Scientist: The target is ribonuclease VapC from Lentisphaeria: MVTNGFLVDTDIIIRHLRGRQGSEIATKLITENLDEIKISVITVSELYAGVKGIAEETQLNKFLDVFEELPVDLEIAAKAGYFKNKWYSSHGSGLADCLIAATADHHKLTLVTGNFKHFPMLEDKLKVDE

The starting antibody Fv, numbered sequentially along each chain, is: VH: EVQLVESGGGLIQPGGSLRLSCAASGFTFSSYHMSWVRQAPGKGLEWVSVIERNGDTDYADSVKGRFTISRDNSKNTLYLQMNSLRAEDTAVYYCARDDRKRYFDVWGQGTTVTVSS VL: DIQLTQSPSFLSASVGDRVTITCRASQGNVLFLAWYQQKPGKAPKLLIYAAIRLQSGVPSRFSGSGSGTEFTLTISSLQPEDFATYYCLHTFGPYTFGLGTKVEIK

Structure prediction before any mutation:
């Protein structure tokens, strides 16, 4: 399927923002696709929940200003509920992952994540190793 | 059609004050960050200050406490209030549109500030 | 704060030459790097944004590469109008310009 861009999952953004060993792959992926990246508001929530101190919050604010954030509307919420109903028992897909997946599916975006096992409902996804 | 026009430069004595203006046209001014960038004679580019679309500001260390950036979105105008001017503030001052992708894609032609006794 | 080390400070080249200018960041994870061209008495002109993306209206002989800490501007076949000073810029945290690379005719 030809993609309309990328929805970048929380774990990839955390790897970039923390700047530790192994972050080069995440940073390279973001740099190479900067104009095509979207972020779910669920990912926004998860990122702010993990902020440690004013310096990280400032960095996160500036990072998020660069990207389009995609909201959850009723159609996405309903689709996420369907995904959770279908996949929770077999794959442990939590509601947050289902909302992210529904956002990607609704907007026809390729999901970029390190956690392929959490997204069995999506065919159009890109794994970031390490 | 996108234009930035600086004004307010001139000759001023050390310790004086000057206010620069930048008139913007041809785009939705409130949707962009705006920056001032200066260049001393024969020298490289130096970022001076940014005002973000949300109103947050930041300054280069060399001007903190002396310069104040502001914007009036109803007038599509960016300002730089420069106080306690020093000889090293002598430069051409450029107004720059600061894209949300964090690059200066439109520049004015600059206004010259000369601080000399 | 991220410091940018731009090299060389100066280079002399002939029309048709391939020219490479390097910008190195003191820390990794730089996303927001741009390249500017400036001719005497003129405002800078954006060439490359997001490290690798060609600005609209810029000739295709200009290209950017790199990520993380090391970035390169390449002019594949230097033209007479390309003799200028080139600056890299980082715009995350405090905004920081490189010191510039002057490209002169040999």
């Amino acid at each position: 399927m030809v993609t309309n861009g990328f929805l970048v999952d929380t774990d990839i953004i955390i790897r970039h923002l923390r700047g530790r060993q192994g972050s080069e792959i995440a940073t390279k992926l973001i740099t190479e696709n900067l104009d095509e990246i979207k972020i779910s508001v669920i990912t926004v929530s998860e990122l702010y929940a993990g902020v440690k101190g004013i310096a990280e919050e400032t960095q996160l604010n500036k990072f998020l200003d660069v990207f389009e954030e995609l909201p959850v509307d009723l159609e996405i919420a309903a689709k996420a509920g369907y995904f959770k109903n279908k996949w929770y028992s077999s794959h442990g897909s939590g509601l947050a992952d289902c909302l992210i997946a529904a956002t990607a599916d609704h907007h026809k975006l390729t999901l970029v994540t390190g956690n392929f096992k959490h997204f069995p409902m999506l065919e159009d996804k890109l794994k970031v190793d390490e | 059609e996108v234009q930035l026009v600086e004004s307010g430069g001139g000759l001023i004595q050390p310790g004086g004050s000057l206010r620069l203006s930048c008139a913007a046209s041809g785009f939705t001014f409130s949707s962009y960050h705006m920056s001032w960038v200066r260049q001393a004679p024969g020298k490289g580019l130096e970022w001076v200050s940014v005002i973000e679309r949300n109103g947050d500001t930041d300054y280069a260390d060399s001007v903190k406490g002396r310069f104040t950036i502001s914007r009036d979105n109803s007038k599509n105008t960016l300002y730089l209030q420069m106080n306690s001017l020093r000889a090293e503030d002598t430069a051409v001052y450029y107004c720059a549109r600061d894209d949300r992708k964090r690059y200066f894609d439109v520049w004015g032609q600059g206004t010259t500030v000369t601080v000399s006794s | 704060d991220i410091q940018l080390t731009q090299s060389p400070s100066f280079l002399s080249a002939s029309v048709g030459d391939r020219v490479t200018i390097t910008c190195r960041a003191s820390q990794g994870n730089v996303l927001f790097l741009a390249w500017y061209q400036q001719k005497p008495g003129k405002a800078p002109k954006l060439l490359i944004y997001a490290a690798i993306r060609l600005q609209s209206g810029v000739p295709s002989r200009f290209s950017g590469s790199g990520s993380g800490t090391e970035f390169t501007l390449t002019i594949s076949s230097l033209q007479p109008e390309d003799f200028a000073t080139y600056y890299c810029l980082h715009t995350f945290g405090p905004y920081t310009f490189g010191l510039g690379t002057k490209v002169e005719i040999k």

Colleague: Every structure and binding effect here is computed, a judgement from a predicted interface rather than a measurement.

Scientist: The first variant changes the light chain: A to Y at position L:51 and F to R at L:92. Is that enhancing, neutral or detrimental?

Colleague: Strongly detrimental to predicted affinity. In the starting design, L:A51 grazes the target's T31, and L:F92 rests against its Q59, K62 and F63. The variant has no reliable placement. Tyrosine may crowd the interface, or arginine may repel K62.

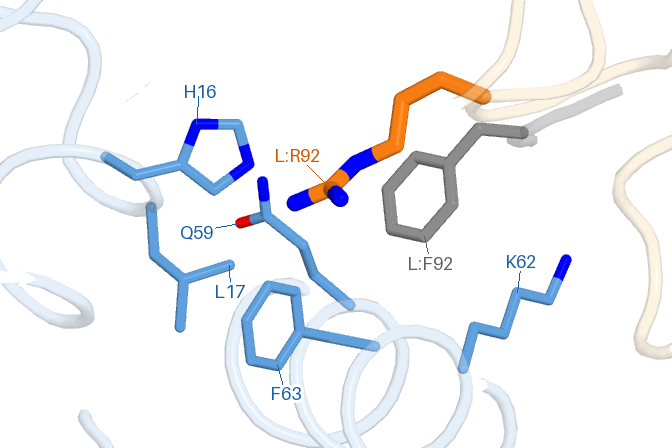
F to R at L:92, overlaid on the earlier pose, with the old side chain gray, the new one orange, and target H16, L17, Q59, K62 and F63 blue. Dashes in these pictures mark polar contacts in a single prediction; some don't hold up in repeat predictions, and the text doesn't count them.

Scientist: True or false: D to F at heavy-chain position H:58, with L to P at L:31, strengthens binding.

Colleague: False; predicted binding gets far weaker. H:D58 only brushes target K62, but L:L31 nestles among target H16, I30, T31 and F63. No convincing complex emerges, perhaps because proline covers less of that largely hydrophobic patch and constrains the loop.

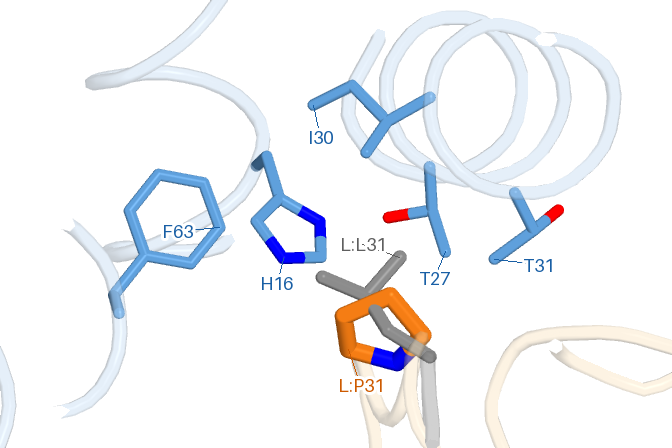
L to P at L:31, beside target H16, I30, T31 and F63.

Scientist: Does K to Y at H:101, with F to H at L:92, undermine what the starting design does well?

Colleague: No, it builds on it in the predictions, and this variant becomes the current lead. H:K101 hardly reaches the target, whereas H:Y101 lies against its L34 and V66, plausibly burying hydrophobic surface. L:H92 gives up phenylalanine's contacts. Elsewhere, L:S67 meets target T31, while L:Y49 loses its hydrogen bond to target D35 and L:R53 its salt bridge to target E36. Neither mutation can take sole credit.

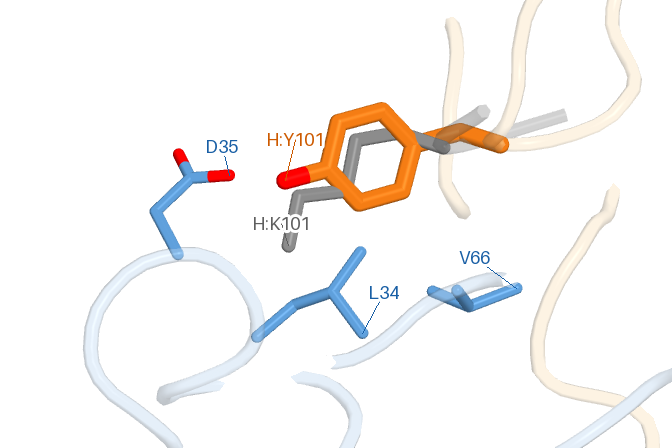
K to Y at H:101, with target L34, D35 and V66.

Scientist: With Y back to K at H:101 and I to T at L:52, is the binder stronger or weaker?

Colleague: Much weaker, as modelled. In the lead, H:Y101 covers target L34 and V66, and L:I52 leans on target T31. Both replacements are more polar and might weaken that packing, but the variant's position is too uncertain to tell.

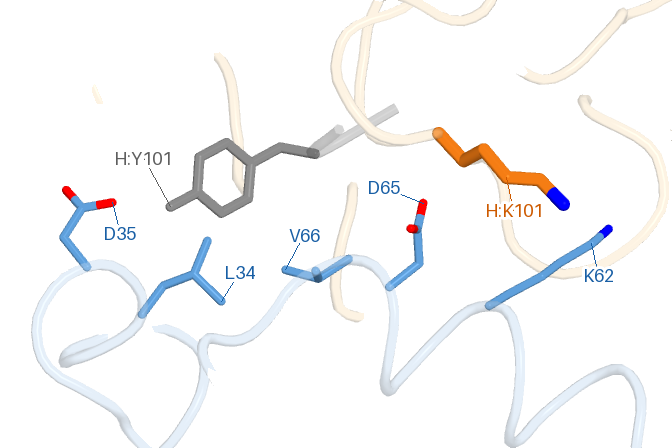
Y to K at H:101, overlaid on the earlier pose near target L34, D35 and V66.

Scientist: Claim: a variant with R to Y at H:102 and G to T at L:93 binds about as well as the current lead. True or false?

Colleague: True, they are predicted to bind about equally, so the lead stays. H:R102 forms a salt bridge with target D65; tyrosine hydrogen-bonds to it instead and adds packing against target K62 and V66, possibly an even trade. L:T93, like the glycine, only skims the target.

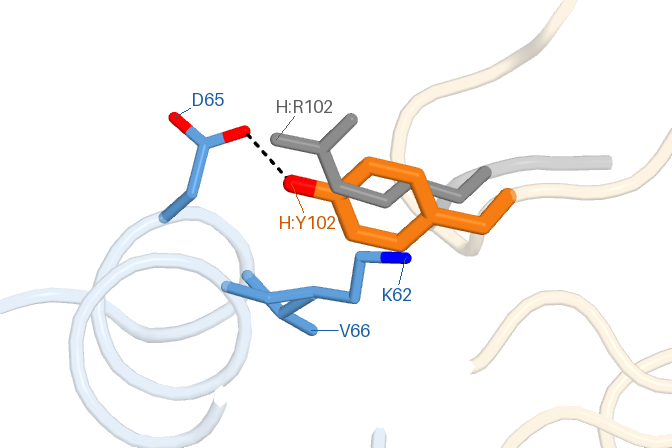
R to Y at H:102, with target K62, D65 and V66.

Scientist: How's binding affected by L to I at L:31 and R to D at L:53?

Colleague: Very negatively, by prediction, with no dependable pose. L:R53 hydrogen-bonds to the target backbone at T31 and E32 and pairs with D35, so aspartate would probably bring like charges together. Isoleucine branches closer to the backbone than leucine and may also fit the patch around target I30 less well.

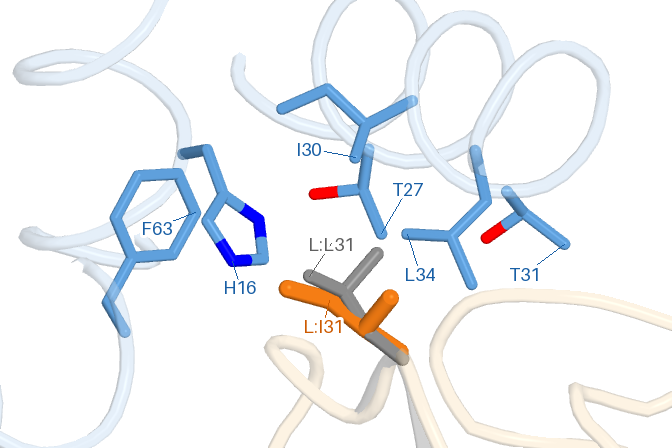
L to I at L:31, overlaid on the earlier pose near target H16, I30, T31 and F63.

Scientist: Classify H to R at H:33 with Y to I at H:101: enhancing, neutral or detrimental?

Colleague: Detrimental, with a large computed loss and no trustworthy placement. In the lead, H:H33 hydrogen-bonds to target D65, and H:Y101 contacts target L34 and V66. Arginine may be too long for the first role, or isoleucine too short for the second.

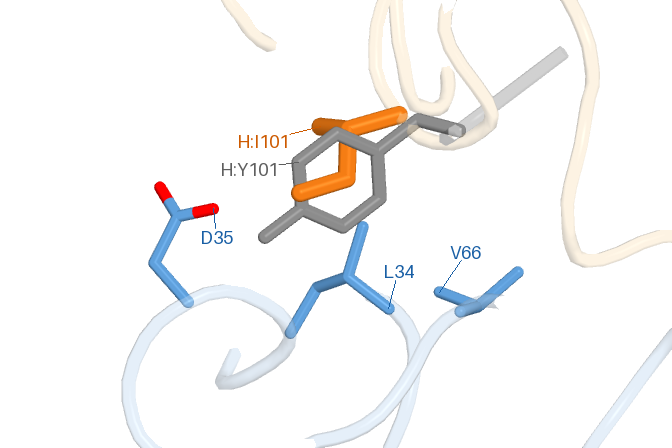
Y to I at H:101, overlaid on the earlier pose near target L34, D35 and V66.

Scientist: True or false: F to Q at L:32 with R to K at L:53 improves binding.

Colleague: False; binding is expected to weaken sharply, and the pose is unresolved. L:F32 sits against target L34 and V66, a greasy surface that probably suits glutamine poorly. Lysine keeps the charge of L:R53 but may not span both the target's backbone and D35 as arginine's broad tip does.

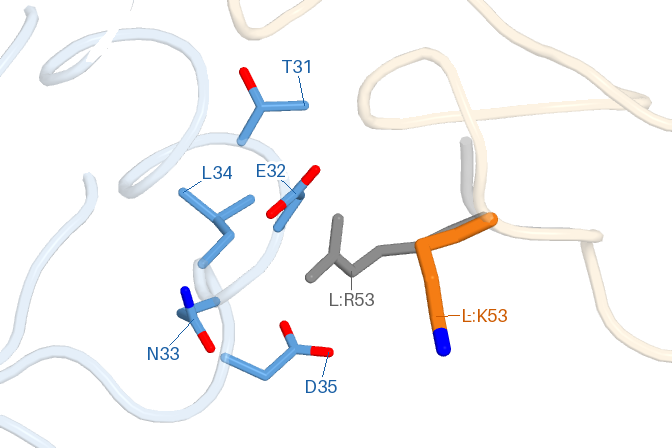
R to K at L:53, overlaid on the earlier pose near target T31, E32 and D35.

Scientist: Does N to L at L:29, with R to F at L:53, undermine the current lead?

Colleague: Yes, severely, according to the prediction. L:N29 hydrogen-bonds to target S23 and touches T27, while L:R53 holds the target's backbone and D35. Neither new side chain can form those polar bonds, which may be why no clear binding mode appears.

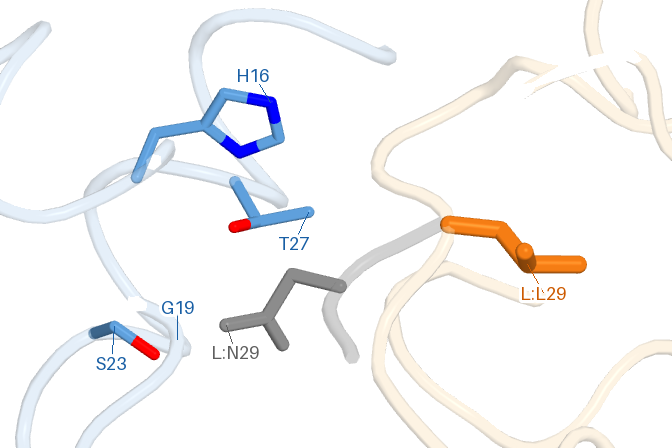
N to L at L:29, overlaid on the earlier pose near target H16, G19, S23 and T27.

Scientist: Which describes Y to K at H:101 with Y to S at H:103: a stronger binder or a weaker one?

Colleague: A stronger predicted binder, and it becomes the current lead. H:K101 gives up tyrosine's packing on target V66, but stays against L34 and forms a salt bridge with D35. L:R53 also gains contact with L34. H:103 has no steady target contact before or after. Since the same lysine accompanies a large loss when paired with L:T52, its surroundings seem to matter; serine may help indirectly by letting the loop settle differently.

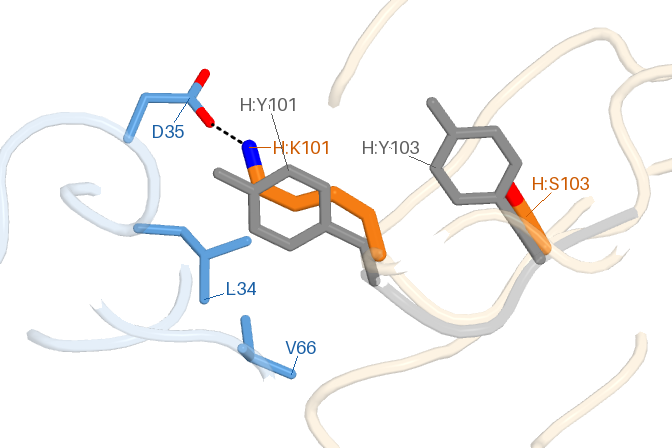
Y to K at H:101 and Y to S at H:103, with target L34, D35 and V66.

Scientist: Claim: R to K at H:53 with G to Q at L:93 leaves binding about the same. True or false?

Colleague: True, as computed, and neither mutation is kept. H:K53 preserves arginine's salt bridge to target D65, suggesting that positive charge suffices there. L:Q93, like glycine, makes only glancing contact, while H:R100 gains packing against target K62.

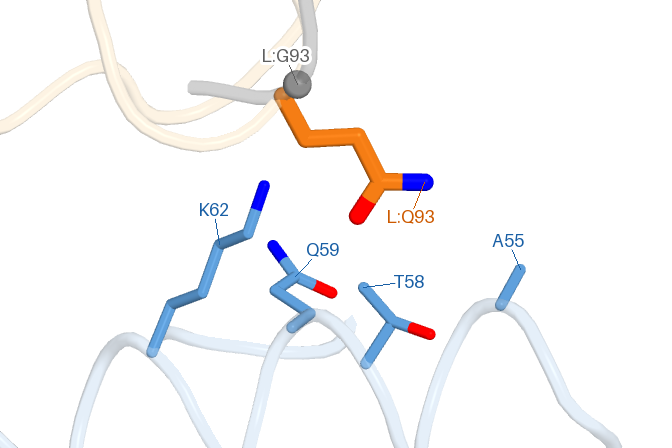
G to Q at L:93, with target A55, T58, Q59 and K62.

Scientist: How's binding affected by T to S at L:91 together with G to Q at L:93?

Colleague: Negatively, by a wide predicted margin. Neither residue at L:91 steadily touches the target, and L:Q93 merely brushes its T58, Q59 and K62. L:S67 loses contact with target K28, but these small differences don't explain so large a drop.

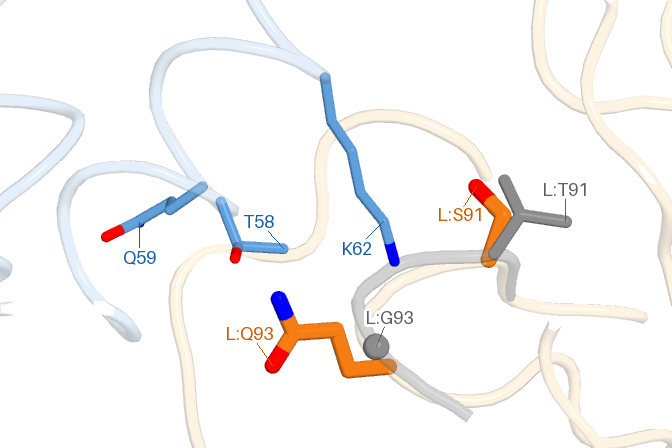
G to Q at L:93 and T to S at L:91, with target T58, Q59 and K62.

Scientist: Is F to M at L:32 with G to Q at L:93 enhancing, neutral or detrimental?

Colleague: Enhancing in the model, so both mutations join the current lead. L:M32 keeps phenylalanine's contacts with target L34 and V66. This time L:Q93 lies against target K62 and hydrogen-bonds to it, where glycine scarcely reaches, and H:R100 gains packing on target D65. Flexible methionine may allow a fit that brings glutamine into range, though neither mutation is tested alone.

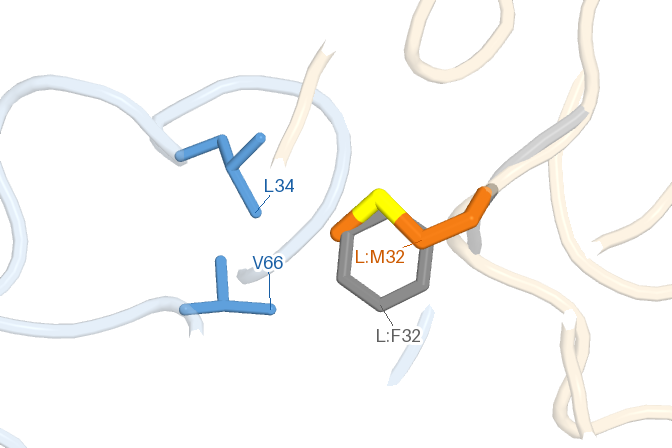
F to M at L:32, with target L34 and V66.

Scientist: True or false: R to K at L:53 with Q to D at L:93 strengthens binding.

Colleague: False; modelled binding gets much weaker. L:K53 retains the salt bridge to target D35 but loses arginine's hydrogen bond to the T31 backbone and its packing on L34. L:D93 loses the hydrogen bond to target K62 and hardly touches it, despite their opposite charges. Reach and shape seem to matter beyond charge.

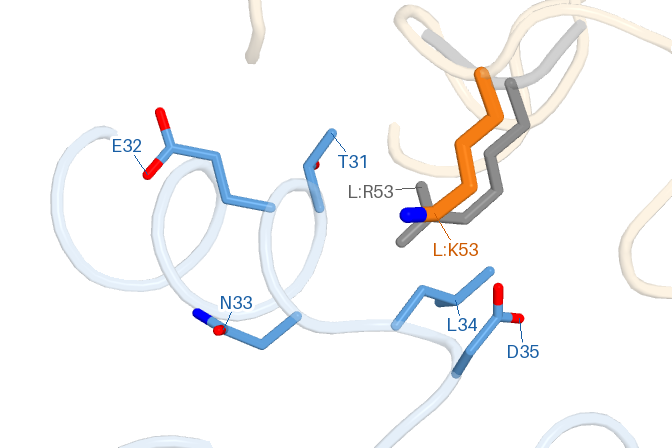
R to K at L:53, with target T31, L34 and D35.

Scientist: Does N to F at L:29, with R to Q at L:53, undermine the lead's interface?

Colleague: Yes, the prediction is far worse, with no credible pose. In this lead, L:N29 tucks against target H16 and G19 and hydrogen-bonds to the L17 backbone. Phenylalanine may be too bulky there, and neutral glutamine cannot replace the salt bridge from L:R53 to target D35.

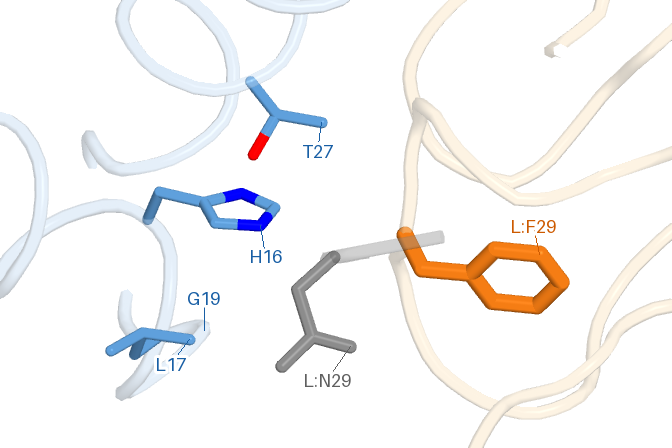
N to F at L:29, overlaid on the earlier pose near target H16, L17 and G19.

Scientist: Does L to A at L:31 with R to L at L:53 make a stronger binder or a weaker one?

Colleague: A far weaker one is predicted, and its placement is uncertain. Alanine probably leaves a gap where L:L31 meets target H16, I30, T31 and F63. Leucine at L:53 offers neither arginine's charge nor its side-chain hydrogen bonds.

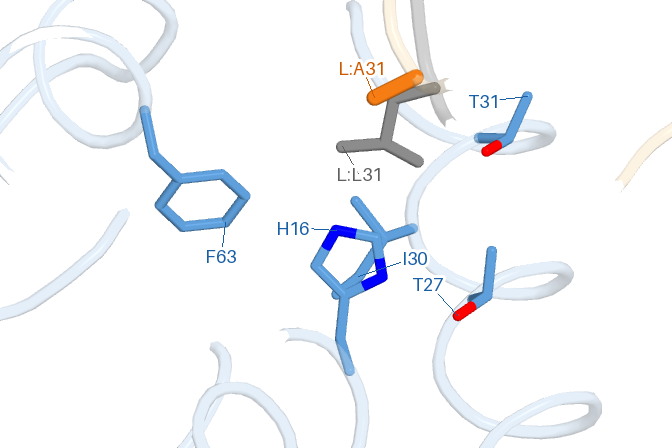
L to A at L:31, with target H16, I30, T31 and F63.

Scientist: Which design comes out best overall?

Colleague: The one carrying Y to S at H:103, F to M at L:32, F to H at L:92 and G to Q at L:93, with H:101 back at its original lysine. Its interface is confidently modelled, and its predicted binding is far better than the starting design's: VH: EVQLVESGGGLIQPGGSLRLSCAASGFTFSSYHMSWVRQAPGKGLEWVSVIERNGDTDYADSVKGRFTISRDNSKNTLYLQMNSLRAEDTAVYYCARDDRKRSFDVWGQGTTVTVSS VL: DIQLTQSPSFLSASVGDRVTITCRASQGNVLMLAWYQQKPGKAPKLLIYAAIRLQSGVPSRFSGSGSGTEFTLTISSLQPEDFATYYCLHTHQPYTFGLGTKVEIK

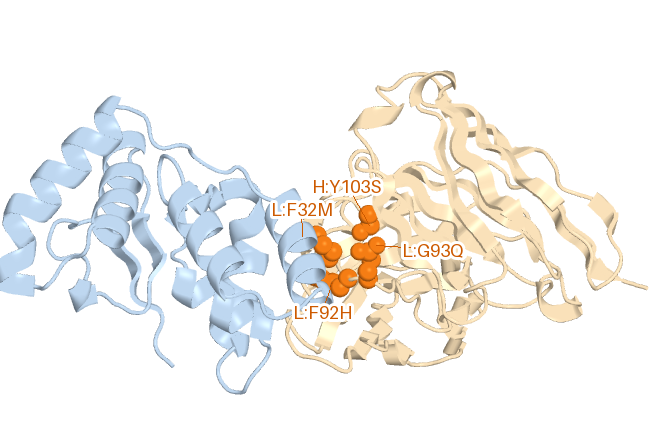
The whole final complex, with the target pale blue, the binder pale orange, and side chains that differ from the start as orange spheres.

Scientist: So what does this target want from a binder?

Colleague: The predictions favor hydrophobic packing bordered by charged and polar contacts. Leucine at L:31 covers the patch around target I30 and F63, and methionine at L:32 covers L34 and V66. The target's acids take positive partners: H:R53 for D65, where lysine also appears to serve, and H:K101 and L:R53 for D35. Target K62 pairs with H:E52 and hydrogen-bonds to L:Q93, while the small amide of L:N29 suits the backbone near target L17. L:I52 and L:S67 add packing around target T31.

The predictions argue against shrinking L:31, making L:32 polar or putting a large hydrophobic residue at L:29. Above all, they favor keeping arginine at L:53, where it combines a salt bridge, a backbone hydrogen bond and packing. Every variant replacing it, even with lysine, fares far worse, although all these cautions rest on paired mutations.